Side-chain swaps in a minibinder against a protein tyrosine phosphatase

The target is a protein tyrosine phosphatase from Tylenchomorpha.

Target sequence: MFVPPKVPEEKPQKPTILFSICEIRPHLFIAGYGAITEKKLKDHGITHVVDCTNIPKSKCYEGIEYFDVPVDDSEMGRLNKYFESSAEFIEQAKSKGGKTIVYCAAGVSRSAALCMVYLMISEKITLEESYIVVCRARPLIAPNNGFWRQMIDFEKEKTGQNTVQLLKGMNRPVPSVYLNKSKIIGST

Starting binder sequence: DEKVKERIRELYKKTKDKKAKFIIMVLYIVFPRAEALMSEEEIEKFYSLLNNGKYEEALKMLMEKI

Every structure here is a computer prediction, and every verdict on binding comes from assessing those models rather than from measurement.

The first design has valine in place of Leu37 and tryptophan in place of Ile66, and I'd call it a predicted loser against the starting binder. Leu37 originally rests on the target's Met170 and Val174, while Ile66 lies against its Tyr178 and makes backbone hydrogen bonds to its Tyr131 and Lys181. The variant has no reliable placement, so lost reach at 37 and crowding at 66 are only guesses.

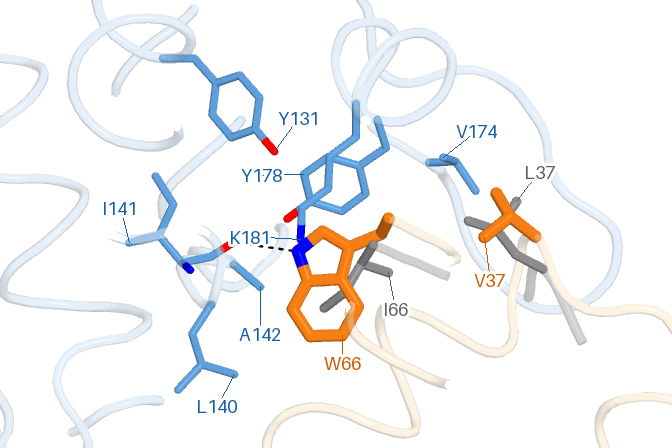
Tryptophan in place of Ile66 and valine in place of Leu37 near the target's Tyr131, Val174, Tyr178 and Lys181, with old side chains gray, new ones orange and target residues blue. Only one of the repeated predictions is pictured each time, with dashes for its possible hydrogen bonds; the discussion ignores those that don't recur across predictions.

With tyrosine in place of Phe22 and valine in place of Ile66, the binder computationally compares favorably with the start. Tyr22 keeps the ring's contacts with the target's Leu18, Phe19 and Gly34, trades Ala106 for Pro4 and Pro5, and hydrogen-bonds to the backbone of Gly34 and Ala105. Val66 gains the target's Ala142 but loses the bond to Tyr131. A hydroxyl that finds backbone partners is an attractive explanation, though either swap may contribute. This becomes the best design so far.

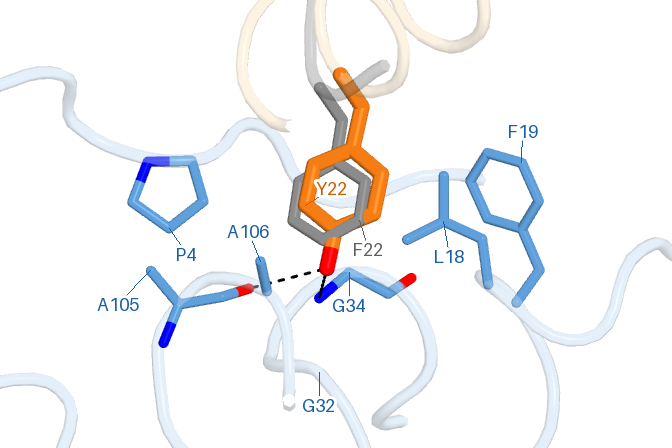
Tyrosine in place of Phe22 among the target's Leu18, Phe19, Gly34 and Ala105.

Putting proline in place of Ile23 and arginine in place of Tyr28 is predicted to hurt binding. Pro23 still meets the target's Leu18 and Phe19, but Arg28 gives up the tyrosine's contact with its Phe2. The binder's Tyr22 also exchanges its hydrogen bonds for one to the backbone of the target's Leu18, perhaps because proline distorts the helix beside it. Neither swap is kept.

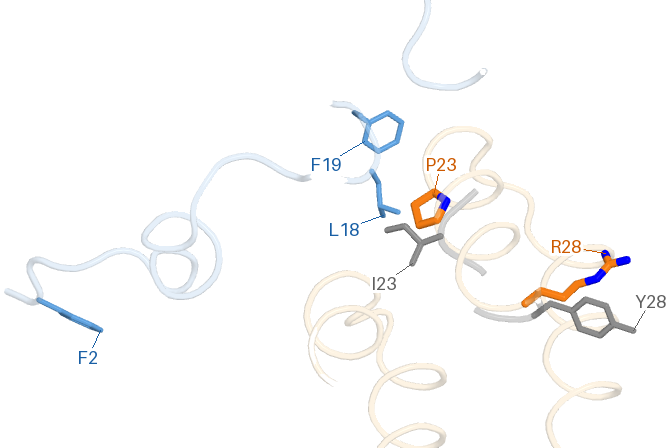
Proline in place of Ile23 and arginine in place of Tyr28, with the target's Phe2, Leu18 and Phe19.

A design with glutamate in place of Lys5 and leucine in place of Ala36 shows a modelled loss of affinity against the best design so far. Glu5 only grazes the target's Arg172. Leu36 settles on the target's Val174, which alanine merely brushed, but the binder's Leu37 and Leu59 lose the target's Tyr178 and Leu140, respectively. The larger side chain may gain its contact at the expense of others.

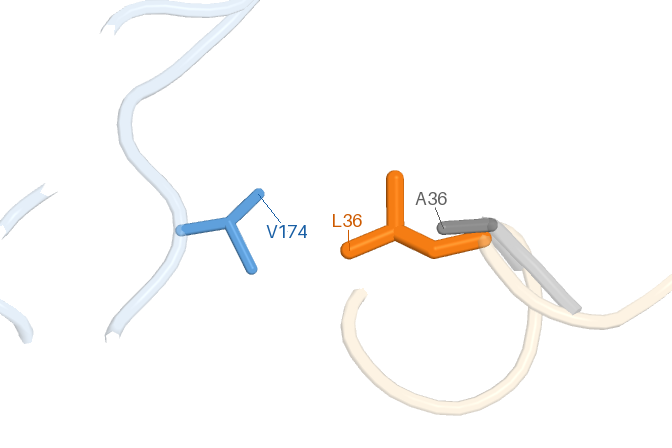
Leucine in place of Ala36 beside the target's Val174, with the old binder laid onto the new pose.

Tryptophan in place of Tyr22, together with glutamate in place of Val30, produces much looser predicted binding. The model cannot dock this variant convincingly. Tryptophan lacks the hydroxyl and may be too large for tyrosine's site, while glutamate would bring a charge next to the target's nonpolar Val108.

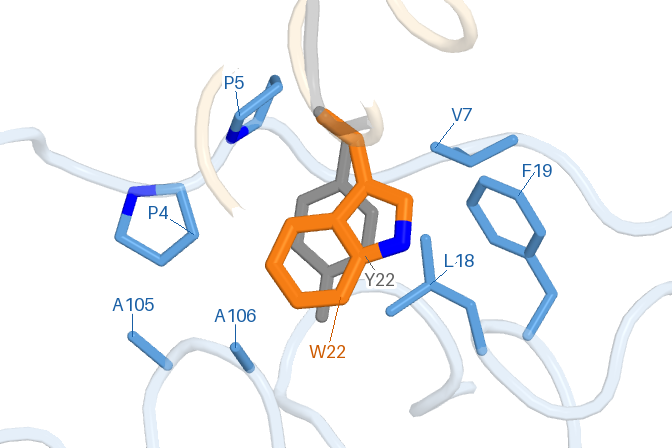
Tryptophan in place of Tyr22 near the target's Pro4, Leu18, Phe19 and Ala105, with the variant laid onto the earlier pose.

In the design with valine in place of Met25 and tryptophan in place of Val30, predicted recognition of the target is far poorer. Met25 had reached the target's Pro4, Ala105 and Ala106, and Val30 lightly touched its Val108. No dependable pose remains. Valine may be too short at 25, or tryptophan too bulky at 30.

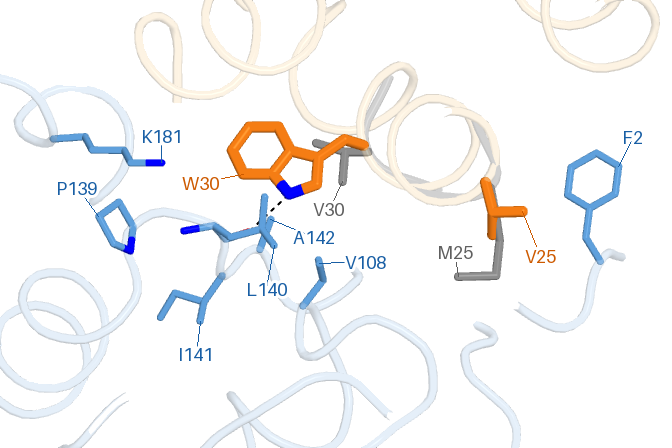
Tryptophan in place of Val30 and valine in place of Met25, with target residues including Phe2, Val108 and Ile141.

Next come methionine in place of Lys19, threonine in place of Val26, methionine in place of Arg33 and tyrosine in place of Met63, a set I'd call a heavy loser in prediction. Arg33 had formed a salt bridge with the target's Asp73 and hydrogen bonds to its Ser109 and the backbone of Ala142. Methionine cannot replace that network. But the other three residues also touched the target, and the variant's placement is uncertain, so blame cannot be assigned.

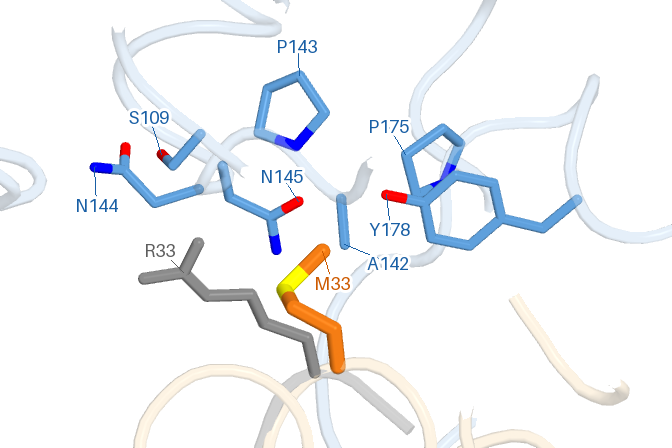
Methionine in place of Arg33 near the target's Ser109, Ala142, Pro143 and Asn144.

Carrying alanine in place of Leu11 and arginine in place of Tyr28, the binder computationally compares unfavorably with the best design so far. Position 11 has no lasting target contact either way, and Arg28 again loses the target's Phe2. Aromatic contact at 28 therefore looks useful, although shrinking Leu11 could also weaken the binder's own fold.

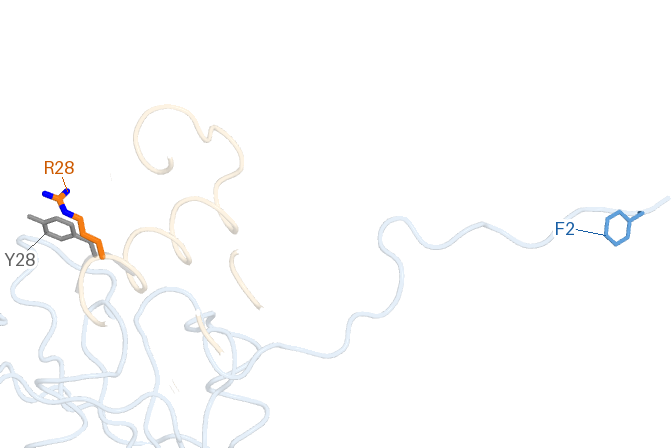
Arginine in place of Tyr28 beside the target's Phe2.

Tyrosine in place of Ala36 with phenylalanine in place of Leu59 is expected to hurt binding. Tyr36 lies against the target's Asn171 and Arg172, and Phe59 adds its Ile17. Meanwhile, the binder's Arg33 loses its bond to the target's Ser109, and the binder's Leu37 leaves the target's Val174 and Tyr178. Once more, bulk at 36 may be displacing its neighbors.

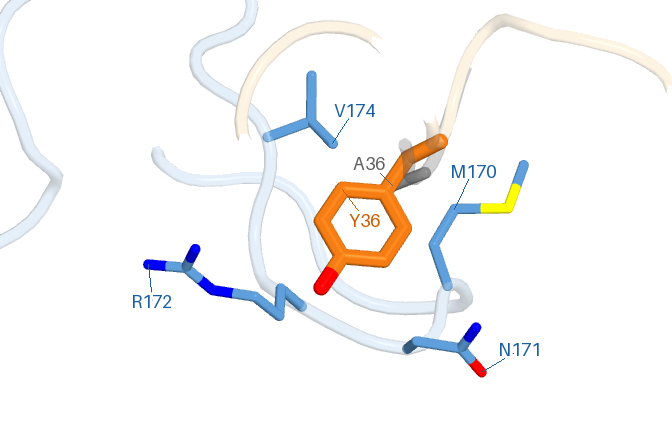
Tyrosine in place of Ala36 near the target's Met170, Asn171, Arg172 and Val174.

The design with leucine in place of Lys18 shows essentially no change in predicted affinity. Both side chains skim the target's Pro5, Lys6 and Val7, and leucine also brushes Pro8. Such glancing contact probably buries too little surface to matter, and the lysine stays.

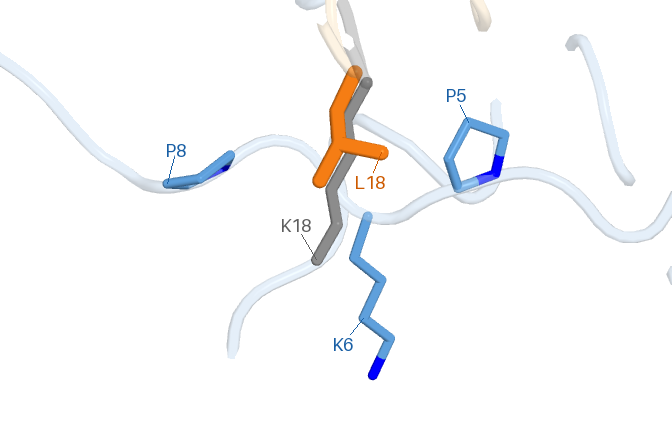
Leucine in place of Lys18 beside the target's Pro5, Lys6 and Pro8.

Combining tyrosine in place of Lys18, glutamate in place of Ile23, proline in place of Arg33 and glutamate in place of Leu37 produces far looser modelled binding. No credible pose emerges. There are several possible causes: proline removes the arginine's polar network, and the glutamates put charge where nonpolar side chains had met the target's Leu18, Phe19, Val174 and Tyr178.

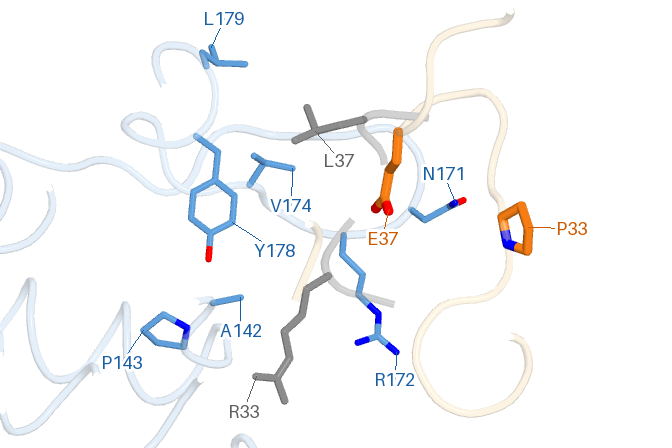
Proline in place of Arg33 and glutamate in place of Leu37 near the target's Ala142, Val174 and Tyr178, with the variant laid onto the earlier pose.

With aspartate in place of Glu35, predicted recognition is intact but no better. Glutamate only brushed the target's Asn171, whereas aspartate forms a salt bridge with its Arg172. Charges that pair up must shed some water, which may cancel the benefit. The swap is not carried forward.

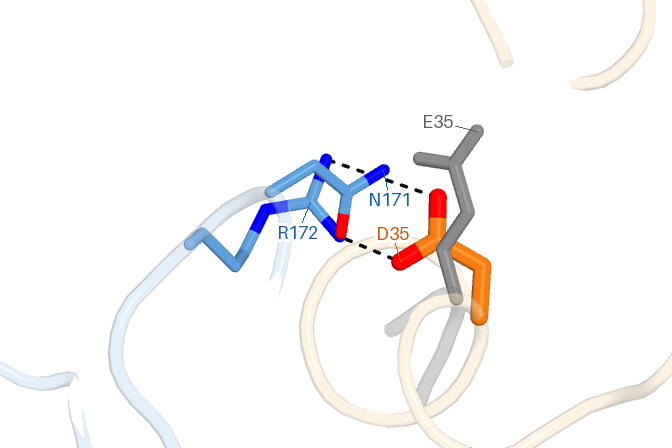
Aspartate in place of Glu35 with the target's Asn171 and Arg172.

The next design has leucine in place of Lys5, phenylalanine in place of Tyr22, valine in place of Ile23 and aspartate in place of Glu56, and I'd call it a predicted loser. Phe22 lacks tyrosine's hydrogen bonds and its contacts with the target's Pro4 and Pro5. Val23 loses the target's Phe19, Asp56 no longer brushes its Thr16, and position 5 stays clear of it. This fits a role for the hydroxyl at 22 without isolating it.

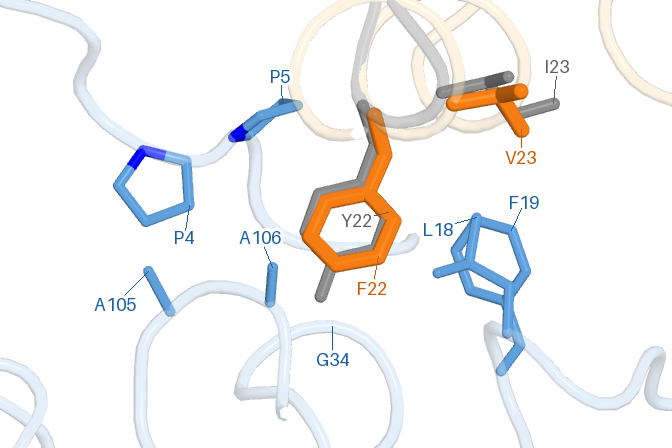
Phenylalanine in place of Tyr22 and valine in place of Ile23 near the target's Leu18, Phe19, Gly34 and Ala105.

Computationally, the binder with proline in place of Ala36 binds favorably compared with the best design so far, and succeeds it. Alanine's glancing touches become firm contact with the target's Met170 and Val174, although the binder's Leu59 loses the target's Leu140. This swap stands alone, so it earns the credit. The compact ring plausibly fills the space without the crowding suspected for leucine and tyrosine.

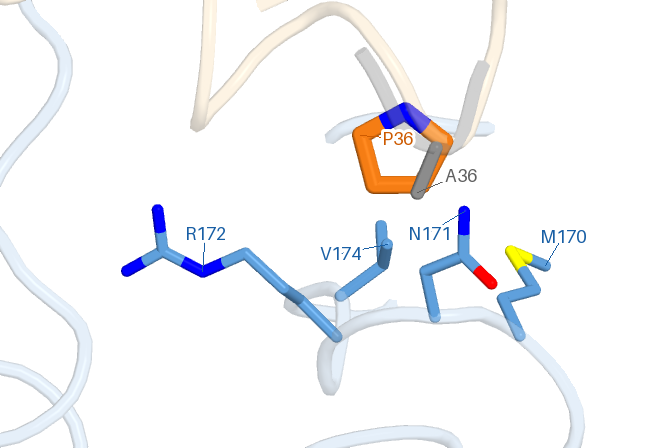
Proline in place of Ala36 near the target's Met170, Asn171, Arg172 and Val174.

Introducing threonine in place of Ile23, glutamine in place of Val26, leucine in place of Lys65 and glycine in place of Val66 is predicted to hurt binding severely. The complex has no trustworthy arrangement. Glutamine is a polar replacement for a valine that sat on the target's Leu18, and glycine removes the side chain that met its Ala142 and Tyr178. Either could matter, but the four swaps cannot be separated.

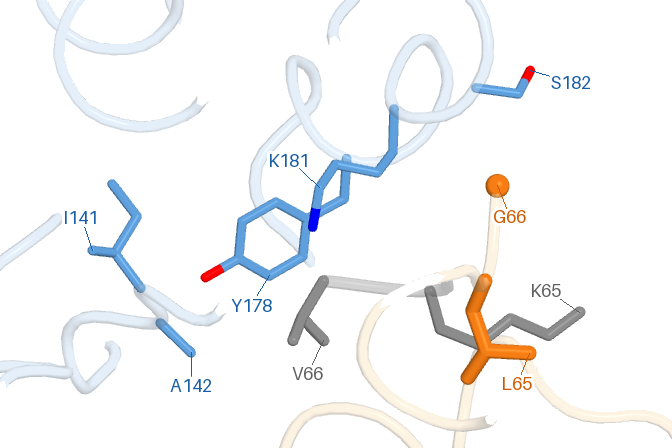
Glycine in place of Val66 and leucine in place of Lys65 near the target's Ala142, Tyr178 and Lys181, with the variant laid onto the earlier pose.

With phenylalanine in place of Met25 and isoleucine in place of Met63, the design shows a gain in predicted affinity, and both swaps are kept. Position 25 shifts its contact from the target's Ala106 to Ala105. Ile63 lets go of the target's Ile17 but retains Pro139, Leu140 and a backbone hydrogen bond to Lys181. These contacts do not explain the gain, though both new side chains are less flexible than methionine and may cost less to hold still.

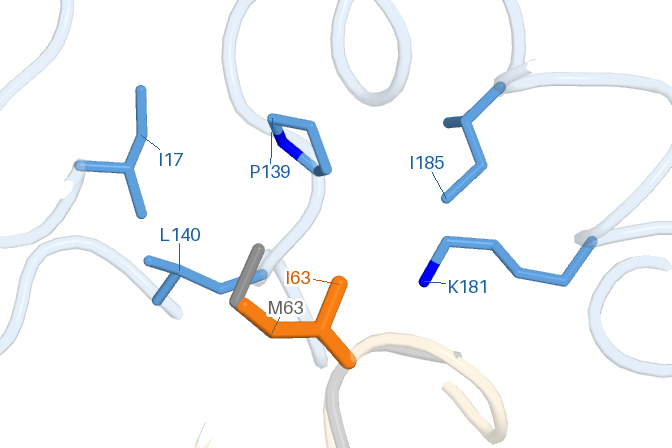
Isoleucine in place of Met63 near the target's Ile17, Pro139, Leu140 and Lys181.

Glutamate in place of Lys19, threonine in place of Ile23, threonine in place of Ile29 and isoleucine in place of Met61 together produce tighter predicted binding, giving a new best design so far. Glu19 stays on the target's Phe19, while Thr23 keeps only its Leu18. Thr29 skims the target's Asp73 and Val108 as isoleucine did, and position 61 makes no steady contact. The contacts offer no clear reason for the improvement, but threonine at 23 is evidently tolerable in this combination.

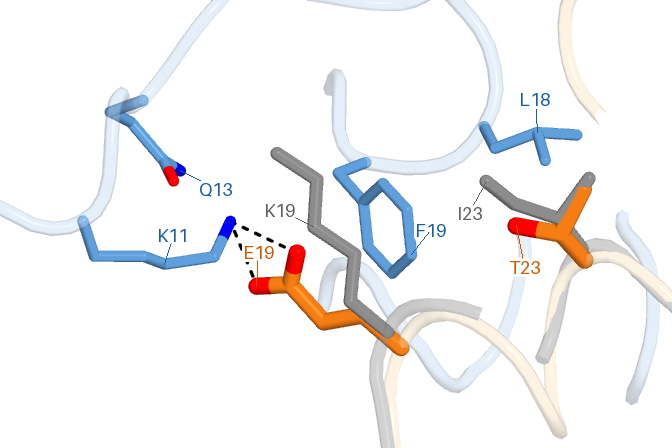
Glutamate in place of Lys19 and threonine in place of Ile23 near the target's Lys11, Gln13, Leu18 and Phe19.

In the design with alanine in place of Glu35, modelled recognition is about the same. Neither residue holds a steady contact with the target. As with aspartate, the side chain here seems to matter little, and glutamate is retained.

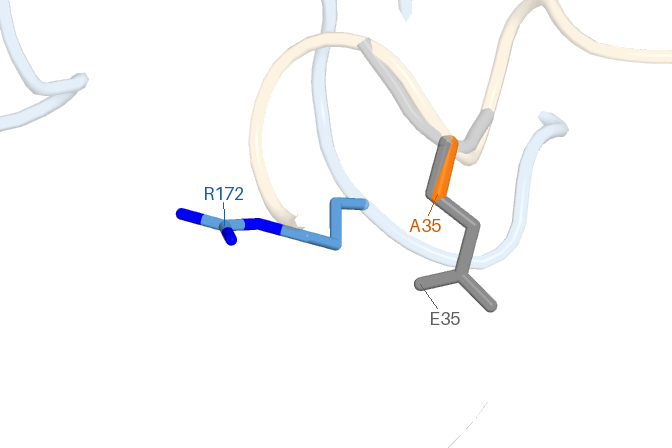
Alanine in place of Glu35 near the target's Arg172.

The best design overall carries the swaps to Glu19, Tyr22, Thr23, Phe25, Thr29, Pro36, Ile61, Ile63 and Val66. Its interface is modelled confidently, and its predicted binding is far better than the starting binder's.

Final binder sequence: DEKVKERIRELYKKTKDKEAKYTIFVLYTVFPRAEPLMSEEEIEKFYSLLNNGKYEEALKILIEKV

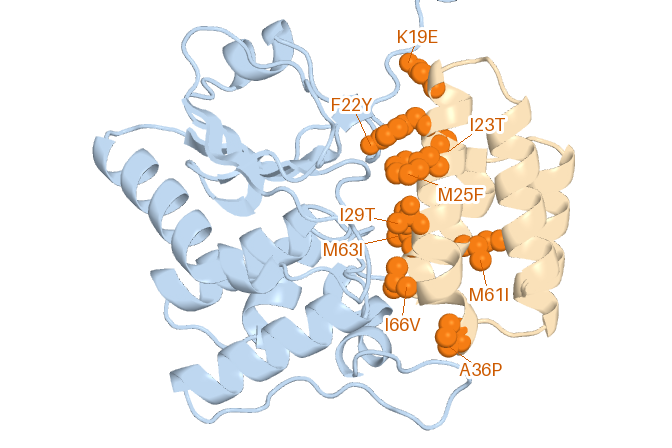
The whole final complex, with the target pale blue, the binder pale orange and the side chains that differ from the start as orange spheres.

The predictions favor a largely nonpolar interface with a few well-placed polar groups, carried mainly by the binder's second helix. At binder position 22 they favor tyrosine, whose ring meets the target's Leu18 and Phe19 and which hydrogen-bonds to the backbone of Gly34 and Ala105. At 33 they favor arginine, paired with the target's Asp73, Ser109 and Ala142.

Around these, the preferred binder has phenylalanine at 25 for the target's Ala105 and Ala106, valine at 26 for its Leu18, and valine at 30 for its Val108. Compact proline at 36 and leucine at 37 cover the target's Met170 and Val174. Toward the binder's end, Leu59, Ile63 and Val66 supply aliphatic side chains for the target's Leu18, Leu140 and Tyr178, respectively, with backbone bonds from the last two to its Lys181.

The models argue against bulk at binder positions 30 and 36, negative charge at 30 and 37, proline at 23, and giving up Tyr22, Tyr28 or Arg33, though all these warnings come from combined swaps. The swaps tried alone at 18 and 35 make little predicted difference, even when one adds a salt bridge.